The target was cob(I)yrinic acid a,c-diamide adenosyltransferase from Actinomycetota, an enzyme that attaches an adenosyl group to cobalt during coenzyme B12 synthesis.

Target sequence: MSETEQQREPREQRLRRRSNRERPLLVVNTGHGKGKSTASFGIMLRGWARGYRVGVYQFVKSGKWNVGEQQAAEALGNIDWFKQGDGWTWTVKDLEHSADLAREGWEEVKRRLADETYDMLLLDEFTYPMKFGWVDTNEVVEVLKNRPGFQHVIVTGRDAPPELIEAADLVSEVRKVKHPMDEGYRGQKGIEW

The binder was a nanobody, with the starting sequence: EVQLVESGGGLVQPGGSLTLSCAASGFSGRILFMAWYRQAPGKKRELVAGIVDEDSSRYADSVKGRFTISRDNAKNSVYLQMNSLRAEDTAVYYCAAIFEDEDGDGVSLYWGQGTLVTVSS

The site was largely helical. Target Phe41, Leu45, Trp48, Ala49, Ala72, Ala75 and Leu76 formed a hydrophobic surface, accompanied by the polar Thr38 and the charged Arg46, Arg50 and Glu69. Residues are numbered sequentially along each chain, not by an antibody scheme.

All structures and effects on binding came from a computational model, and none was measured. Each trial applied substitutions to the best design so far, termed the parent, and was compared with it.

## Trial 1: S57V and R58A

Both substitutions lay in CDR2, where Ser57 and Arg58 made backbone hydrogen bonds with target Ala49. Arg58 also rested against target Trp48 and Ala49 and bonded to the Trp48 backbone. The predicted effect was negative. Ala58 retained only the Trp48 packing, Val57 grazed Ala49, and binder Ser56 lost its bond to target Arg50. The loop had probably loosened along this edge.

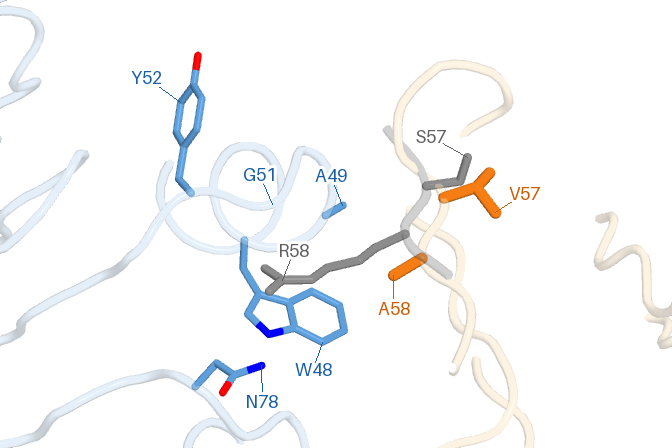
R58A and S57V near target Trp48 and Ala49, with old side chains in gray, new ones in orange and target residues in blue. Throughout, dashed lines are the polar contacts of just the one model drawn; the text follows the consensus of the predictions, so the two can differ.

## Trial 2: F33L, R58I and G104Q

Phe33 in CDR1 lay against target Leu45, Trp48 and Leu76, Arg58 engaged Trp48 and Ala49, and the backbone of Gly104 in CDR3 bonded to target Thr38. By the model, the variant was less likely to bind. Leu33 kept the same partners, and Gln104 preserved the Thr38 bond while adding a backbone bond with target Gly35. Ile58 still packed but made neither of arginine's hydrogen bonds, which was the most plausible cost.

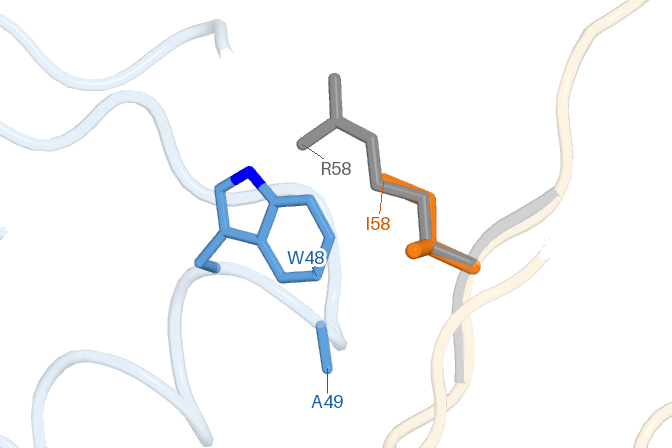
R58I beside target Trp48 and Ala49, with the old binder superimposed on the new pose.

## Trial 3: F33R and S56F

Binder Phe33 covered target Leu45, Trp48 and Leu76, while Ser56 hydrogen-bonded to target Arg50. Replacing them had a strongly negative predicted effect, and the binder could not be placed reliably. Burying a charged arginine against hydrophobic side chains was a likely cause, although Phe56 may have contributed.

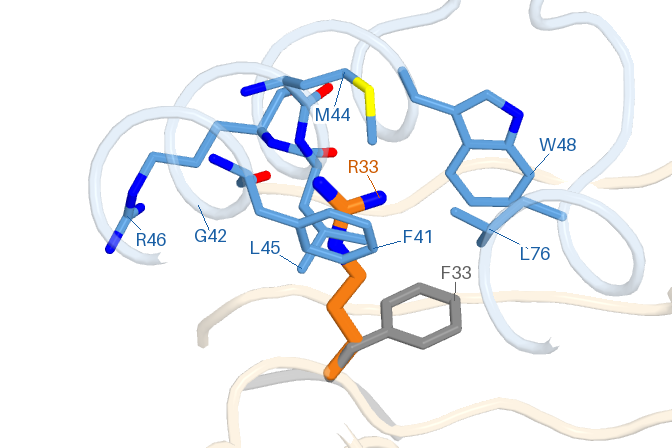
F33R near target Leu45, Trp48 and Leu76, with the variant superimposed on the parent's pose.

## Trial 4: E100V and D101T

In CDR3, Glu100 lay against target Thr38, and Asp101 had marginal contact with target Asn66. The variant was more likely to bind, by the model, and became the parent. Val100 kept the Thr38 contact, Thr101 had no stable partner, and binder Asp105 gained a hydrogen bond to the backbone of target Gly35. Valine may have supplied similar packing without the cost of stripping water from a carboxylate, but neither substitution was tested alone.

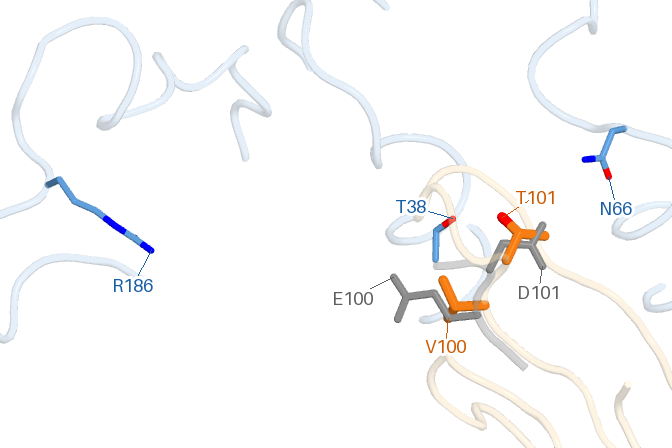
E100V and D101T with target Thr38, Asn66 and Arg186.

## Trial 5: D55S and G104T

Asp55 in CDR2 only brushed target Arg50, whereas Gly104 bonded through its backbone to target Thr38. The model rated this variant much less likely to bind. Ser55 remained peripheral, but both Thr104 and binder Gly106 lost their Thr38 bonds. Since glutamine had preserved the bond at position 104, the difficulty was probably threonine's β-branching, which restricts the backbone, rather than the mere presence of a side chain.

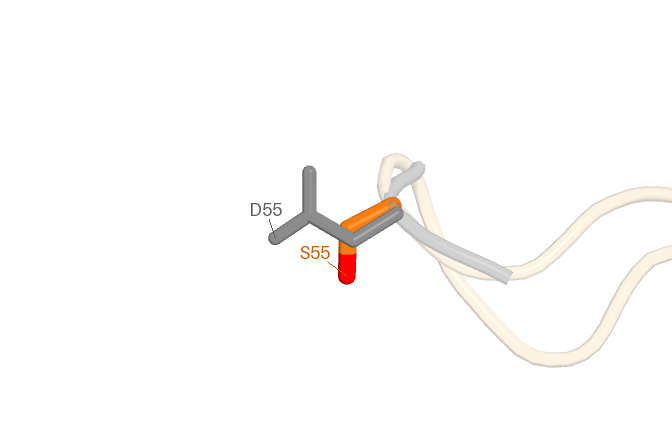
D55S, with no target residue near enough to be drawn.

## Trial 6: F33L, S56L and S108N

Phe33 contacted target Leu45, Trp48 and Leu76, Ser56 bonded to target Arg50, and Ser108 in CDR3 had no persistent partner. The predicted effect was positive, and all three substitutions were carried forward.

Leu33 kept the hydrophobic contacts, and Asn108 stayed free. Leu56 exchanged the hydrogen bond for packing against target Arg46, Ala49 and Arg50, while binder Val52 lost contact with Arg46. Arginine's aliphatic stem offers a nonpolar surface, which leucine may have exploited. The result also suggested that F33L had not been the main liability in trial 2.

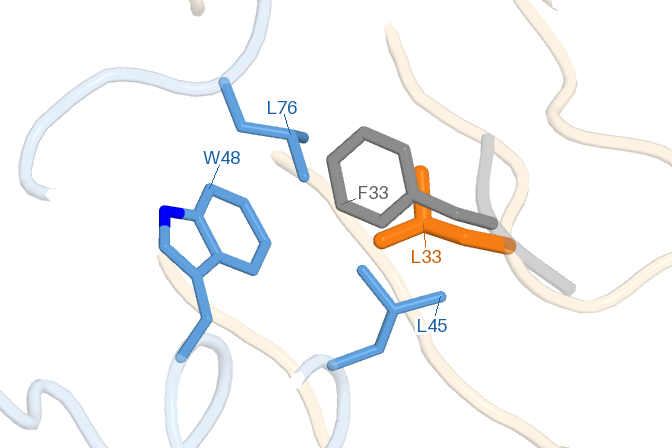
F33L against target Leu45, Trp48 and Leu76.

## Trial 7: G106R, L109G and Y110A

In CDR3, the Gly106 backbone bonded to target Thr38, Leu109 skimmed target Gln71, Ala72 and Ala75, and Tyr110 made no stable contact. The predicted effect was large and negative.

Arg106 formed a salt bridge with target Glu69, Gly109 made a backbone bond with target Gly68, and framework Trp111 met target Ala75. However, the Thr38 bond from position 106 disappeared, as did the contacts of binder Leu33, Asp105 and Val107 with target Leu76, Gly35 and Glu69, respectively. The new interactions apparently could not compensate for a disturbed loop.

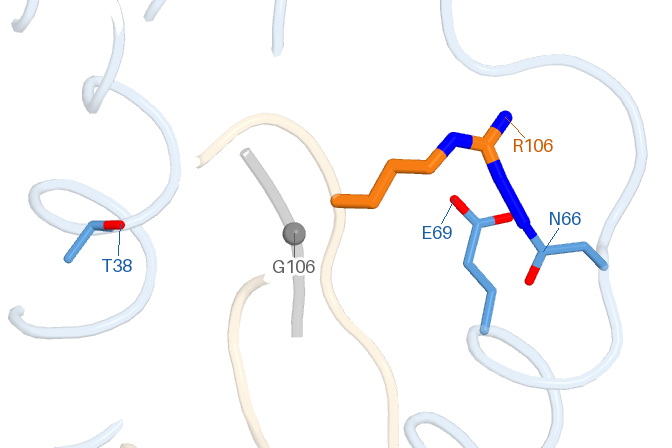
G106R with target Thr38, Asn66 and Glu69.

## Trial 8: D55G and E102D

Binder Asp55 lay just within reach of target Arg46, and Glu102 in CDR3 had no steady partner. Binding became less likely, according to the model. Neither new residue engaged the target, and the salt bridge between binder Asp53 and Arg46 was lost. Glycine may have made CDR2 too flexible to hold Asp53 in place.

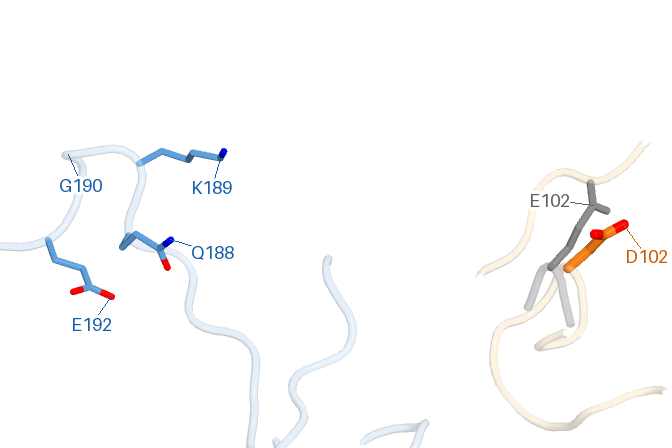
E102D with target Gln188, Lys189, Gly190 and Glu192.

## Trial 9: V52Y, I98L and L109V

Val52 in CDR2 rested on target Leu45, Ile98 in CDR3 met target Ala72 and Leu76, and Leu109 lightly touched the same helix. This variant was far less likely to bind, by the model, and had no reliable pose from which to read contacts. Tyrosine may have crowded the interface, or altered branching at positions 98 and 109 may have spoiled the fit.

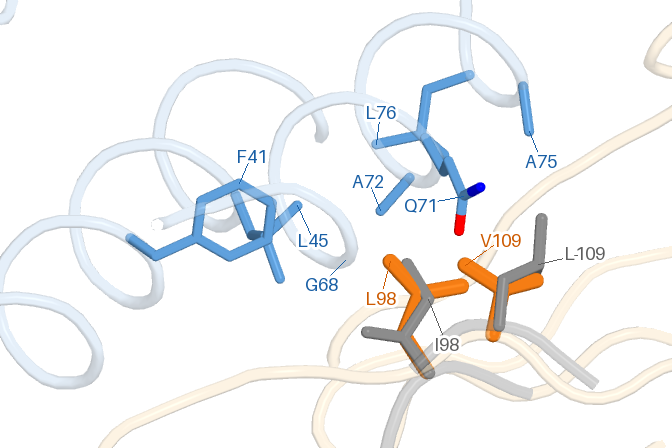
I98L and L109V near target Gln71, Ala72, Ala75 and Leu76.

## Trial 10: R58M and V107K

Arg58 packed against target Trp48 and Ala49 and bonded to the Trp48 backbone, while Val107 in CDR3 contacted target Phe41 and Glu69. A strongly negative effect was predicted, and the binder's placement was uncertain. Methionine lacks arginine's hydrogen-bond donors, and lysine would bring a charge beside Phe41, so either could have been responsible.

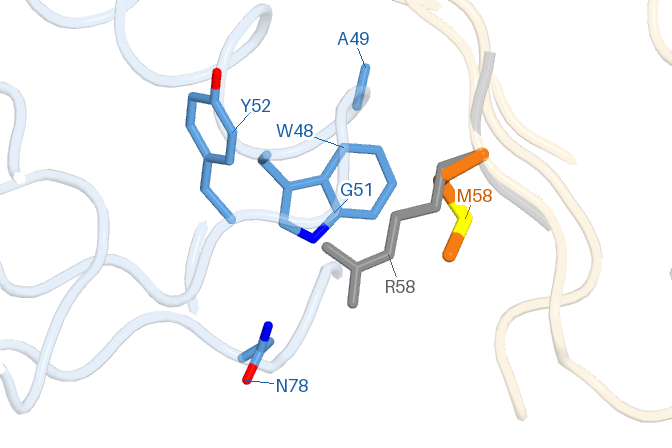
R58M near target Trp48 and Ala49, with the variant overlaid on the parent's pose.

## Trial 11: V52F, V100Y and L109Y

Aromatic residues replaced binder Val52, which touched target Leu45, Val100, which touched target Thr38, and the peripheral Leu109. The model judged binding much less likely. Nevertheless, Phe52 reached target Leu45 and Arg46, Tyr100 kept Thr38, and Tyr109 packed against target Ala72 and Ala75. Binder Arg58 also gained a bond to the backbone of target Tyr52. These contacts did not explain the decline, although the larger rings may have introduced strain.

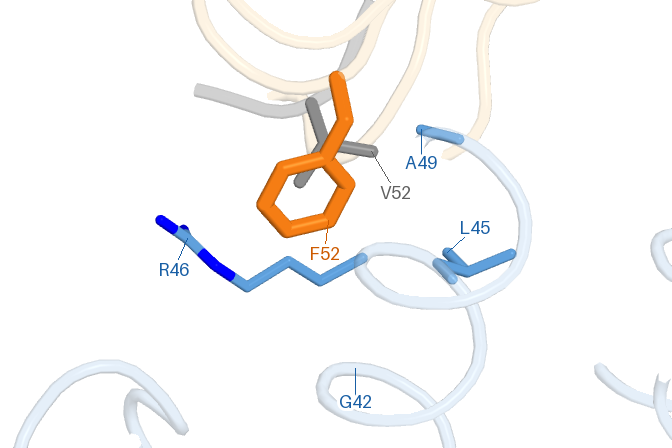
V52F beside target Leu45, Arg46 and Ala49.

## Trial 12: L56H and S57G

Leu56 lay across target Arg46, Ala49 and Arg50, and Ser57 by now only grazed Ala49. The predicted effect was strongly negative. His56 and Gly57 scarcely reached Ala49, and binder Gly104 lost its bond to target Thr38. Binder Asp55 gained a salt bridge with Arg50, but binder Arg30 came close to the like-charged Arg46. Lost packing and added repulsion probably outweighed that gain.

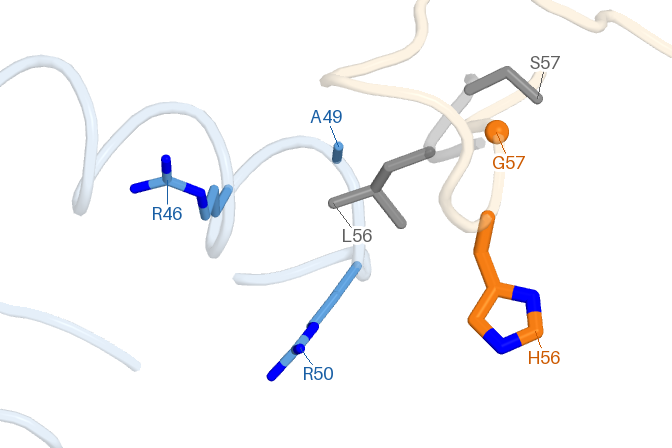
L56H and S57G with target Arg46, Ala49 and Arg50.

## Trial 13: L32D, L33G and R58V

In CDR1, Leu32 contacted target Leu45, and Leu33 covered Leu45, Trp48 and Leu76; Arg58 in CDR2 held target Trp48 and Ala49. By the model, the variant was far less likely to bind, and no dependable pose emerged. Placing a carboxylate by Leu45, deleting a packed side chain and removing a hydrogen-bond donor probably undermined the centre of the interface together.

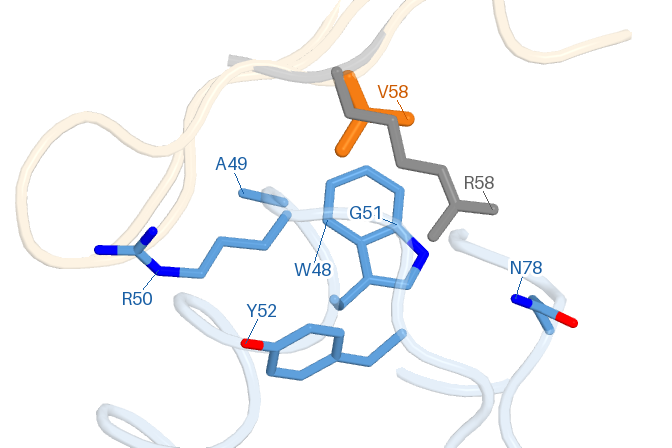
R58V near target Trp48 and Ala49, with the variant placed on the parent's pose.

## Trial 14: E54G, L56G and N108S

Of these binder residues, only Leu56 had steady contacts, with target Arg46, Ala49 and Arg50. The model predicted a negative effect. Gly56 retained only a glancing contact with Ala49, and binder Asp53 lost its salt bridge to Arg46. Binder Val52 reached Arg46 and Arg58 bonded to the backbone of target Tyr52, apparently without making up the loss. As in trial 8, added glycine may have loosened CDR2.

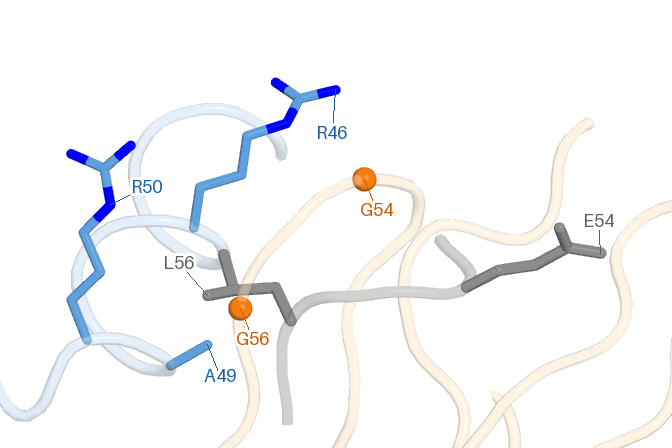
L56G and E54G with target Arg46, Ala49 and Arg50.

## Trial 15: S57A, F99I and E102P

Ser57 lightly touched target Ala49, while Phe99 and Glu102 in CDR3 had no stable target contacts. The model found the variant more likely to bind, and it became the parent. Ala57 remained marginal, and Ile99 and Pro102 stayed off the target, so the contacts offered no explanation. Proline may have stiffened CDR3 in a suitable conformation, but its contribution was not isolated.

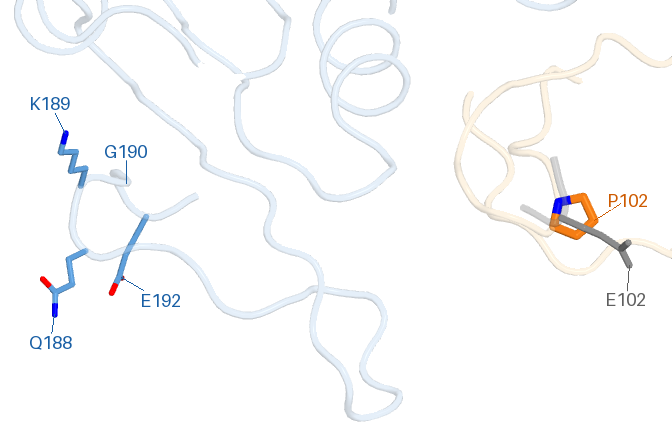
E102P with target Gln188, Lys189, Gly190 and Glu192.

## Trial 16: L33Y, R58H and I98V

Leu33 contacted target Leu45, Trp48 and Leu76, Arg58 engaged target Trp48 and Ala49, and Ile98 met target Ala72 and Leu76. The predicted effect was strongly negative, and the parent was retained. The binder adopted a different pose, with Tyr33 against target Val92 and Leu95, Val98 against target Trp88 and Val92, and His58 grazing target Lys93. The move probably reflected a poorer fit at the original site.

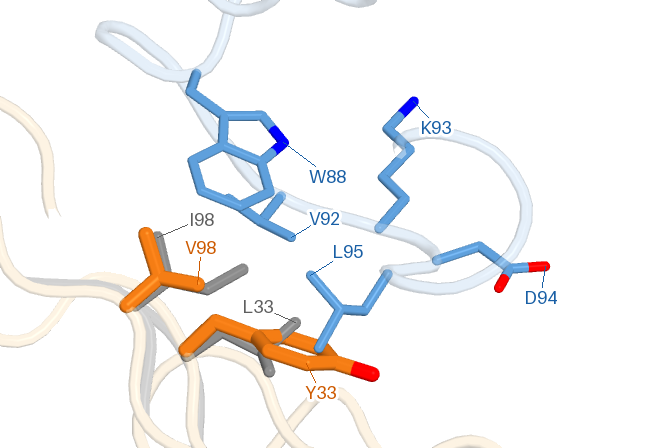
L33Y and I98V near target Trp88, Val92 and Leu95, with the old binder superimposed on the new pose.

## The final design and its interface

The best design came from trial 15 and carried F33L, S56L, S57A, F99I, E100V, D101T, E102P and S108N. By the model, it was far more likely to bind than the starting design, and its interface was predicted with confidence.

Final sequence: EVQLVESGGGLVQPGGSLTLSCAASGFSGRILLMAWYRQAPGKKRELVAGIVDEDLARYADSVKGRFTISRDNAKNSVYLQMNSLRAEDTAVYYCAAIIVTPDGDGVNLYWGQGTLVTVSS

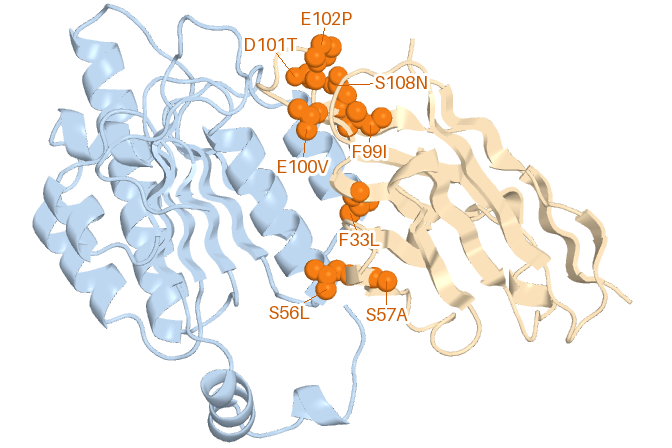
The final complex, with the target in pale blue, the binder in pale orange and side chains that differ from the start as orange spheres.

Because substitutions were always combined, preferences at single positions remained inferences. The predictions favored moderately sized aliphatic residues over the hydrophobic centre: binder Leu32, Leu33 and Val52 around target Leu45, Ile98 against target Ala72 and Leu76, and Val107 against target Phe41. Framework Leu47 and Tyr37 extended this cover to target Trp48 and Ala75, respectively.

In CDR2, they favored Asp53 and Asp55 paired with target Arg46, leucine at position 56 against the target's arginines, and Arg58 bonded to the backbone of target Trp48. Every variant lacking Arg58 was predicted to be less likely to bind. In CDR3, they favored Val100 against target Thr38, with the Gly104 and Gly106 backbones bonded to that threonine.

The predictions disfavored combinations that put charge or additional aromatic bulk on the hydrophobic centre, added glycine to CDR2, replaced binder Leu109, or disrupted the bonds to target Thr38, even when new contacts formed elsewhere.